Client: How does a small protein grip a helical surface made mostly of alanines and greasy side chains, with a few charges among them? My target is an XRE family transcriptional regulator from Sphingomonadaceae.

Target: MTKPRVPDTFADAMTTVRIALGINETVRVAIAAAGRTYEKSTIYDWGNKDTGTLPSLELALAFDRAYRLAGGEDAPFRDAFAQQLESALNDADACRRSLVTESAAFVREAAEATEALFHAAQPGASSREIHRALVEAQQVERAARPLRRRLASFLRPAIRASAGKSGGTHQ

Starting binder: SSEKIIEQLKKLRDEVEKLNKKHPDPVLETIIEVVNVMINILKTMNGGNSDEIEKIVQILLKALQEYHNDLQKIVEANS

The predicted pose of the binder on its target:
């Protein structure tokens, strides 16, 4: 049984990359970036928050690059790092500005999706109208992601209380 | 079916309305409005595209439900 994922952790970023690329491609990316061999079990360990191991920064960058090249719209390790840094700095003003921006985007996308859905539900709606409603609904889900990440950050336990757990290595 | 989806939408709306009364928030108000529109669309649609409309509503419902679930965890953690 797979453990629940914890958003904005580096383990969650590793899992996101592995799911998007598949385990074999993820291993190939690691080997290419570091110039040494890695086992599949190492990738799975990096995705398990309880192991206390993480990829090197060099590998995290390579994973984010490969994720983007494979069609990902985010950068999982970059986003995890940015969110944890913002939380660690307790920057209430930056958090408030981001929340305002994220909420505005969500409200705008929700309004567009309901308009598109109304048109798609009319008798005789075209395939284009139905497709637009699908796209707009997907945009609402995308707009909700930053809000959910920000809310989840309020649930994250204090990581620094276990200082020895964040020392990942590819060695 | 649309009847099952409507029941899920009503349940979500009721939960969000309770939370919004305790902690007023424009995002929660938007969720309520979107849910109300979706319920109305499902009750009044008469086209041949009902399966596609239901799928689209389920995408929206899932996104809204997940956001609400995250909020509930925060409320429970802070109570």
């Amino acid at each position: 049984m797979t453990k629940p994922r914890v958003p904005d952790t580096f383990a969650d970023a590793m899992t996101t990359v592995r799911i998007a690329l598949g385990i074999n491609e993820t291993v190939r990316v690691a080997i290419a970036a570091a110039g040494r061999t890695y086992e599949k079990s190492t990738i799975y360990d990096w995705g398990n928050k309880d192991t206390g191991t993480l990829p090197s920064l060099e590998l995290a960058l390579a994973f984010d690059r490969a994720y983007r090249l494979a069609g990902g719209e985010d950068a999982p390790f970059r986003d995890a790092f940015a969110q944890q840094l913002e939380s660690a700095l307790n920057d209430a003003d930056a958090c408030r500005r981001s929340l305002v921006t994220e909420s505005a985007a969500f409200v705008r996308e929700a309004a567009e999706a309901t308009e598109a859905l109304f048109h798609a539900a009319q008798p005789g709606a075209s395939s284009r109208e139905i497709h637009r409603a699908l796209v707009e609904a997907q945009q609402v889900e995308r707009a909700a992601r930053p809000l959910r990440r920000r809310l989840a950050s309020f649930l994250r336990p204090a990581i620094r209380a276990s200082a020895g757990k964040s020392g990942g290595t590819h060695q | 079916s649309s009847e099952k989806i409507i029941e899920q939408l009503k349940k979500l709306r009721d939960e969000v309305e309770k939370l919004n009364k305790k902690h007023p928030d424009p995002v929660l108000e938007t969720i309520i409005e979107v849910v109300n529109v979706m319920i109305n669309i499902l009750k009044t649609m008469n086209g041949g595209n009902s399966d596609e409309i239901e799928k689209i509503v389920q995408i929206l419902l899932k996104a809204l439900q997940e956001y609400h679930n995250d909020l509930q965890k925060i409320v429970e953690a802070n109570s």

Consultant: It has to cover nonpolar surface without stranding polar groups away from water. This binder uses its second and third helices and the loop between them. Every structure and outcome here is a prediction, with no affinity measurements behind it. Residues we name from 99 upward are the target's; lower numbers are the binder's. Each candidate is made from the reference, the best design so far.

Client: Take I53→L with L60→N. I53 rests on L117, A120 and A121, and L60 on A137 and V140. Is this bad news for binding?

Consultant: Yes, predicted binding suffers badly, and no reliable bound arrangement emerges. Burying asparagine's amide against hydrocarbon is probably costly, though the reshaped side chain at 53 may contribute.

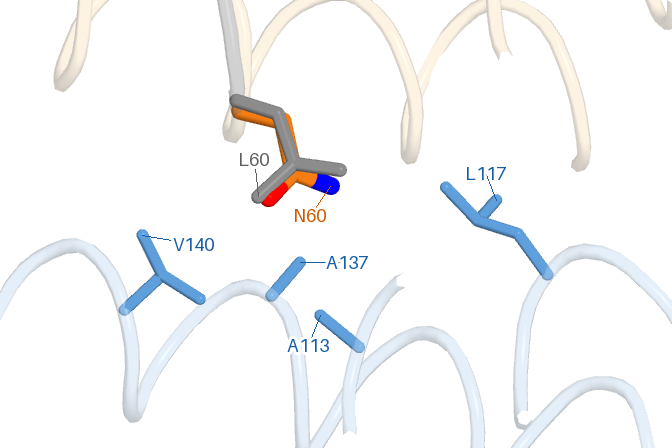
L60→N near target A137 and V140, with the old side chain gray, the new one orange and target residues blue. The close-ups each come from a single predicted structure, whose polar contacts are dashed; only those that persist from model to model count as bonds in the text.

Client: Evaluate G47→S with Y67→F. G47 has no lasting target contact, and Y67 lies against L147 and L151. Better, worse or equivalent?

Consultant: A better binder in the model, so it becomes the reference. F67 keeps both leucines and adds S103 and F106, while S47 still makes no stable contact. The ring may nestle better without its hydroxyl, but neither edit is isolated.

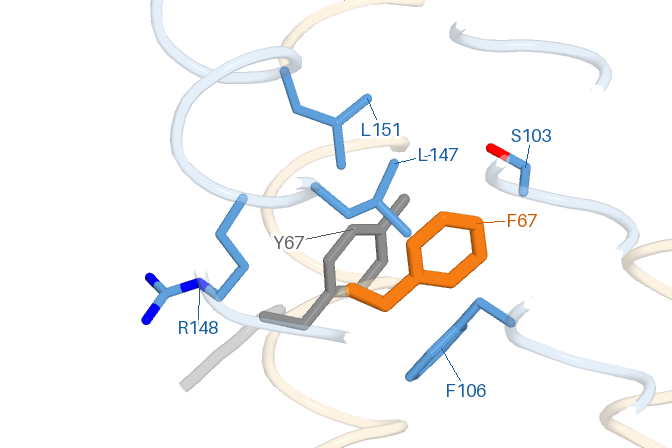
Y67→F among target S103, F106, L147 and L151.

Client: D70 forms a salt bridge with R148 and touches L151; A77 grazes L155. Does D70→E with A77→G gain affinity?

Consultant: No, it reduces predicted affinity. E70 touches R148 and L151 without the salt bridge, and G77 loses its slight contact. Glycine's flexibility may also weaken the helix.

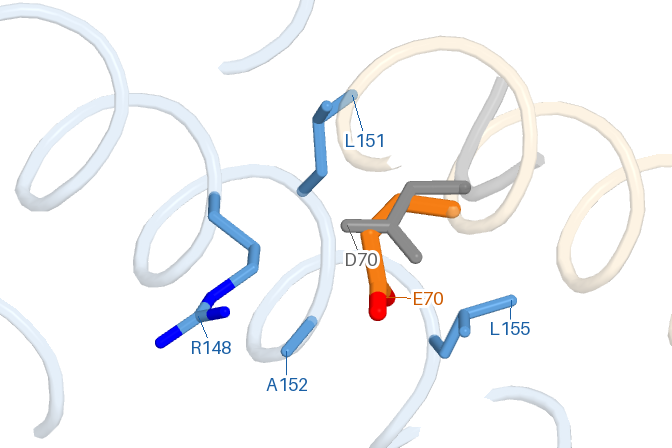
D70→E beside target R148 and L151.

Client: Rank V34→I with D70→E against the reference. V34 touches A111, and D70 again starts paired with R148.

Consultant: They look equivalent in the prediction, so the reference stays. I34 adds A110, and E70 again loses the bridge. Either extra packing offsets that loss, or the bridge matters little and glycine explains the previous drop.

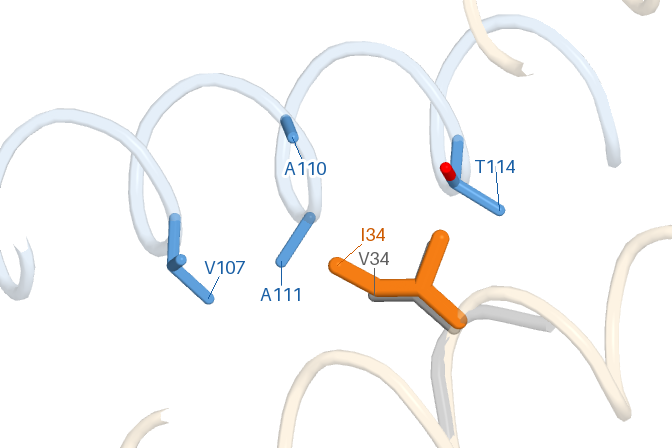
V34→I near target A110 and A111.

Client: What's the verdict on N49→Y with L60→I? N49 touches I130, while L60 meets A113, A137 and V140.

Consultant: Favorable: stronger predicted binding, and both edits carry forward. Y49 spreads across S126, S127 and I130 and hydrogen bonds to the S127 backbone. I60 stays nonpolar, keeping A113 and A137 but releasing V140. Tyrosine's broad ring and polar tip plausibly suit this edge of the site.

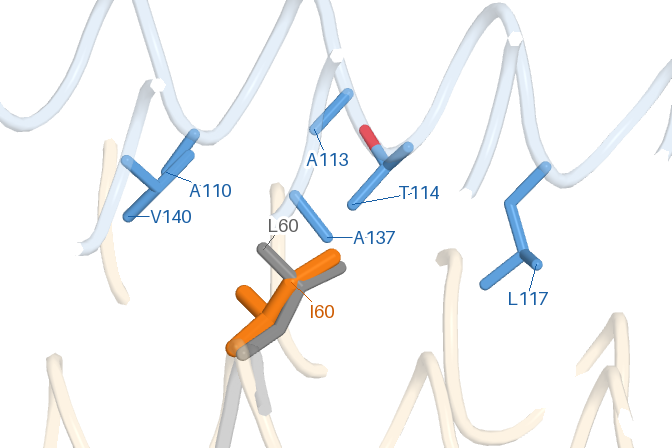
L60→I near target A113, A137 and V140.

Client: V27 sits on S103, A104 and V107, and I56 on L117, A133 and L134. Is V27→A with I56→D bad news?

Consultant: Yes, modelled binding suffers. A27 retains only V107. D56 touches L117, L134 and A137 and hydrogen bonds to the L134 backbone, while Y49 loses S126 and S127. That new bond probably cannot repay a charge in greasy surroundings plus thinner packing at 27.

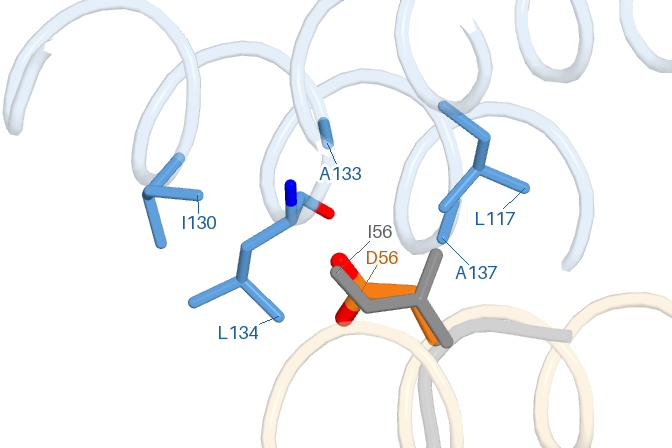
I56→D among target L117, A133, L134 and A137.

Client: Evaluate M38→L with Y49→N. M38 only brushes T114; Y49 covers S126, S127 and I130, with its backbone hydrogen bond.

Consultant: A worse binder by prediction. L38 settles against T114, but N49 keeps only I130, and the contacts of S47 with A121 and I53 with I130 vanish. This suggests tyrosine helps seat the loop, although the edit at 38 clouds the comparison.

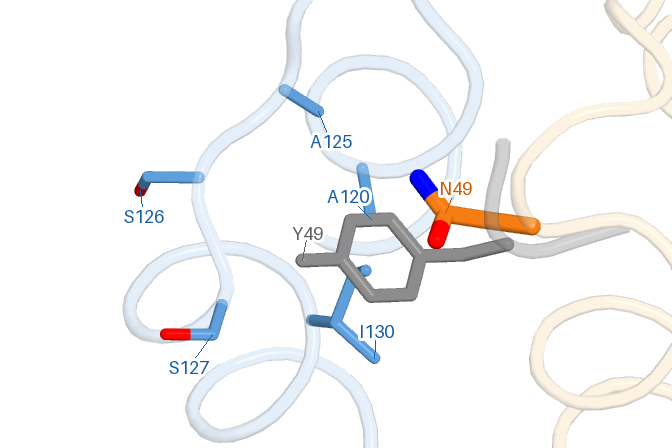
Y49→N near target S126, S127 and I130.

Client: Do V34→I, N46→K and D70→E together gain affinity? V34 meets A110 and A111. N46 touches P123 and shares a backbone hydrogen bond with A121. D70 has R148 and L151.

Consultant: No, computed affinity falls. I34 and K46 preserve their contacts, while E70 keeps only L151. Losing R148 altogether may matter, but the pair at 34 and 70 is neutral in the earlier background, so the cause is uncertain.

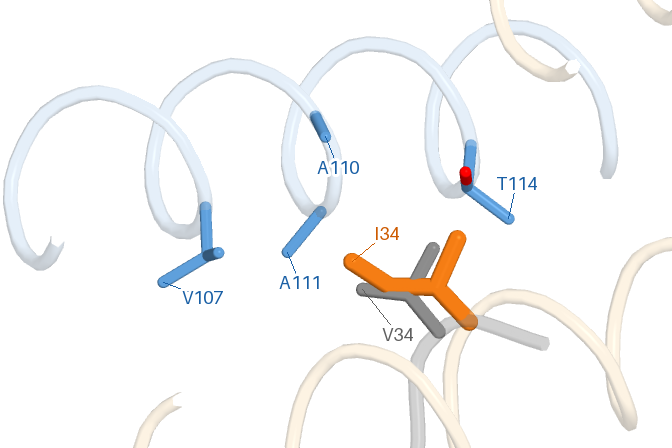
V34→I beside target A110 and A111.

Client: Rank V27→Y with S47→L against the reference. V27 contacts S103, A104 and V107; S47 touches A121 and hydrogen bonds to the A120 backbone.

Consultant: The reference is predicted to bind far more strongly. Y27 keeps the same neighbors, but L47 loses both interactions. Elsewhere, I31 leaves V107 and A63 leaves F106. The bulky ring may wedge the helices off the target, or the loop may need its small polar residue.

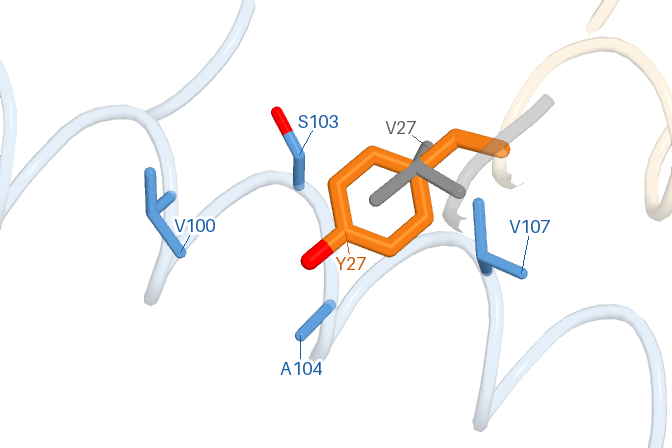
V27→Y near target S103, A104 and V107.

Client: What's the verdict on I41→V with I74→A? I41 covers L117 and F118, and I74 covers L151, F154 and L155.

Consultant: Unfavorable: weaker predicted binding. V41 reaches only F118, and A74 only F154. Both shorter side chains give up leucine contacts, probably leaving nonpolar surface poorly covered.

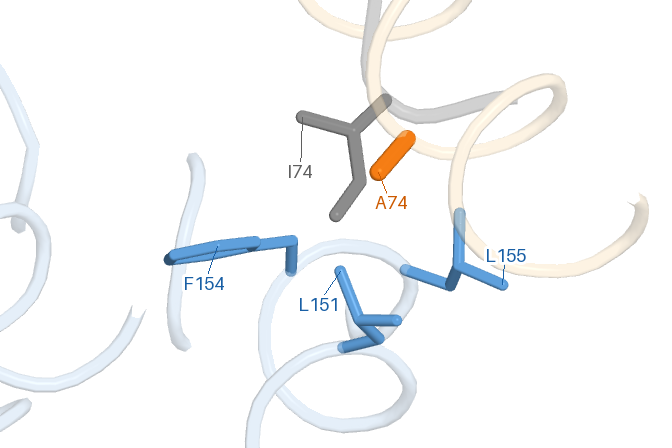
I74→A facing target L151, F154 and L155.

Client: V37 leans on T114, and F67 on S103, F106, L147 and L151. Is V37→T with F67→M bad news?

Consultant: Yes, modelled binding suffers heavily. The binder shifts position, T37 hardly reaches T114, and M67 trades S103 and L151 for A144 and R148. The second helix also loses contacts with V107 and A111. A flexible chain may brace this spot less well than a ring, though threonine's added polarity could share the blame.

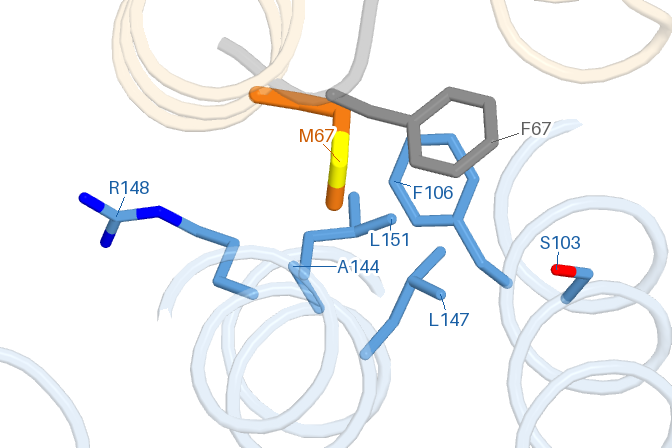
F67→M among target F106, A144, L147, R148 and L151.

Client: Evaluate N46→K, I74→V and N78→W. N46 contacts P123 and the A121 backbone, I74 meets L151, F154 and L155, and N78 has no regular partner.

Consultant: A better binder in the prediction, and the new reference. V74 preserves the old contacts, W78 adds packing against F154, and K46 only skims A121 and P123. The new aromatic contact is the likeliest benefit, though it is not tested alone.

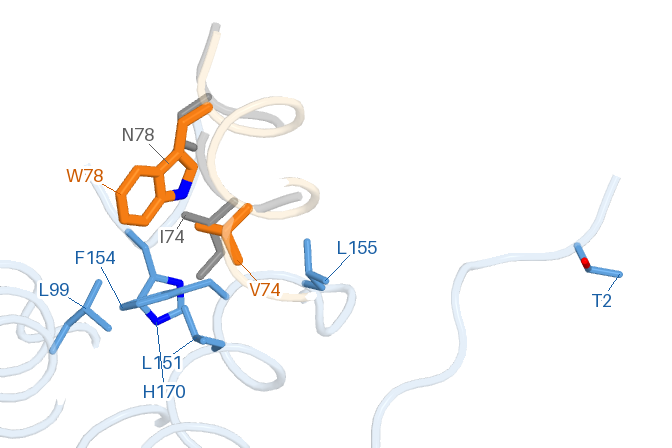
I74→V and N78→W near target L151, F154 and L155.

Client: Do E52→I, I59→Y and A63→L gain affinity? E52 touches I130, I59 touches A137 and E141, and A63 touches F106.

Consultant: No, predicted affinity is essentially unchanged, so none is kept. I52 retains I130, and L63 adds V140 and E141, but Y59 loses A137 and I60 loses A113. The extra bulk seems to redistribute packing without improving it.

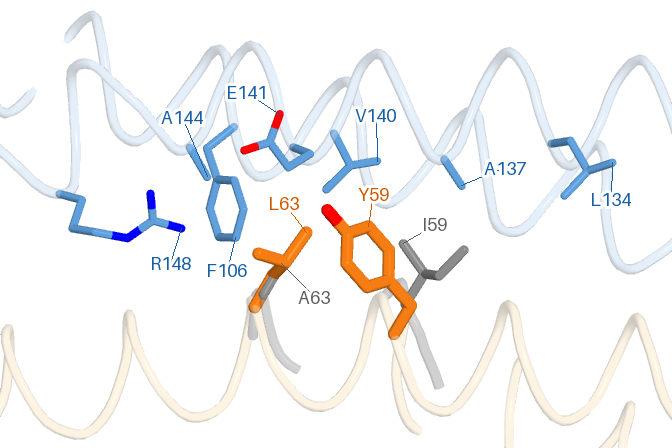
A63→L and I59→Y near target F106, A137, V140 and E141.

Client: Rank T30→E with I53→V against the reference. T30 meets V107; I53 meets L117, A121 and I130.

Consultant: Neither leads in the model, and the reference stands. E30 still touches V107, perhaps with its charge facing water. V53 lets go of I130, while K46 and S47 gain backbone hydrogen bonds with A121, which may compensate.

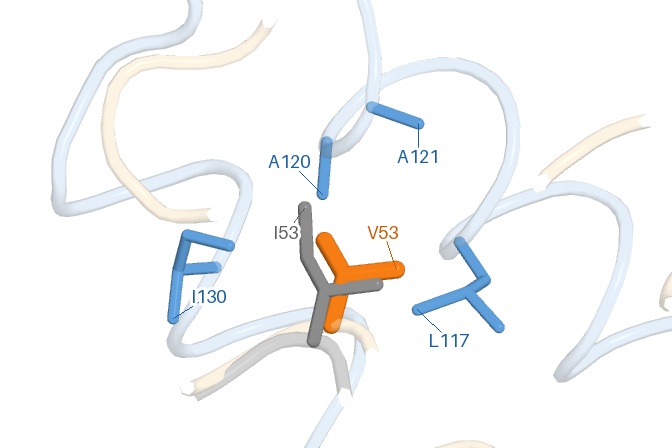
I53→V near target L117, A121 and I130.

Client: What's the verdict on V27→I, V34→I and M38→L? V27 contacts S103 and V107, V34 contacts A110 and A111, and M38 grazes T114 and L117.

Consultant: Indifferent: no real change in predicted binding, and nothing carries forward. I27 keeps only S103, I34 keeps both alanines, and L38 rests on T114. These modest nonpolar swaps apparently cover little new surface.

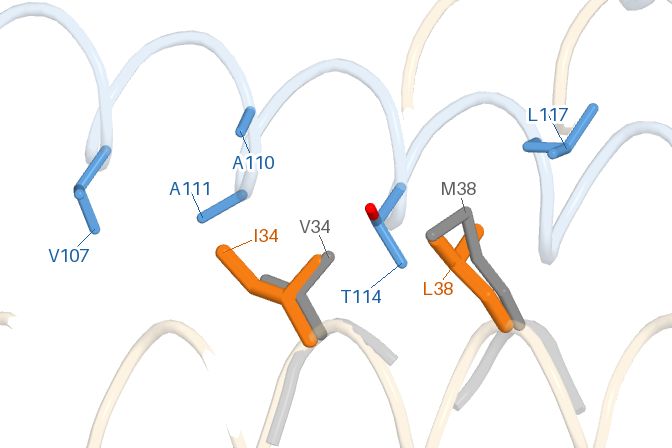
V34→I and M38→L near target A110, A111 and T114.

Client: E66 forms a salt bridge with R148, and F67 lies against F106, L147 and L151. Is E66→D with F67→Y bad news?

Consultant: No, the prediction is neutral, and the reference stays. D66 maintains the bridge, and Y67 keeps the same partners. The ring therefore seems to matter more than the absence of a hydroxyl, which cautions against crediting the earlier gain to Y67→F alone.

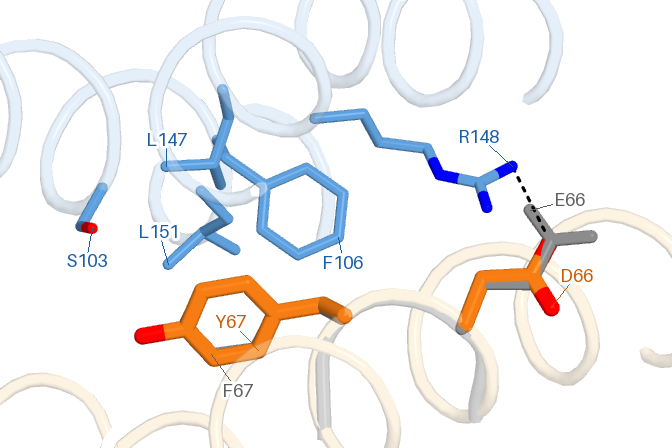
F67→Y and E66→D near target F106, L147, R148 and L151.

Client: Which design comes out best overall?

Consultant: The one carrying N46→K, G47→S, N49→Y, L60→I, Y67→F, I74→V and N78→W. It is predicted to bind far better than the start, with a confidently modelled interface.

Final binder: SSEKIIEQLKKLRDEVEKLNKKHPDPVLETIIEVVNVMINILKTMKSGYSDEIEKIVQIILKALQEFHNDLQKVVEAWS

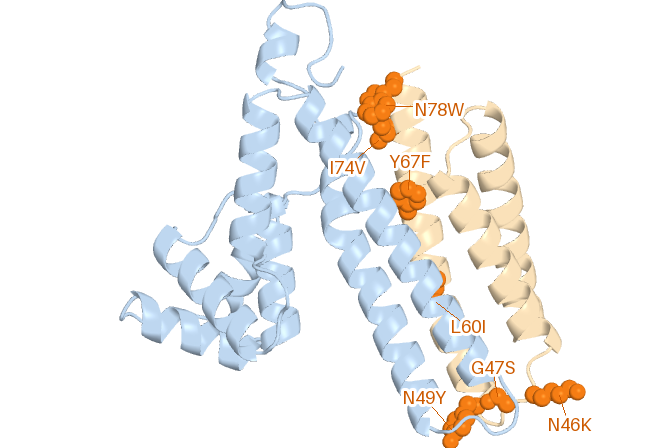
The whole final complex, with the target pale blue, the binder pale orange and side chains that differ from the start as orange spheres.

Client: So what does this target want from a binder?

Consultant: The predictions favor continuous, well-fitted nonpolar coverage, though the edits come in groups, so individual roles are inferred. Compact aliphatic residues at 27, 34, 37 and 41 follow the target helix from S103 to F118, while 53, 56 and 60 cover the region around L117 and A137. Position 67 favors an aromatic ring against F106, L147 and L151, and 74 favors valine or isoleucine over alanine.

At the ends, the favored designs place tyrosine at 49 by S127 and I130, serine at 47 by A121, and tryptophan at 78 against F154. Either acid at 66 pairs with R148, and aspartate looks safer than glutamate at 70.

The predictions argue against polar or charged groups at 56 and 60, losing the ring at 67, large side chains at 27 and 47 together, glycine in the helix, and trimming that uncovers the target's leucines.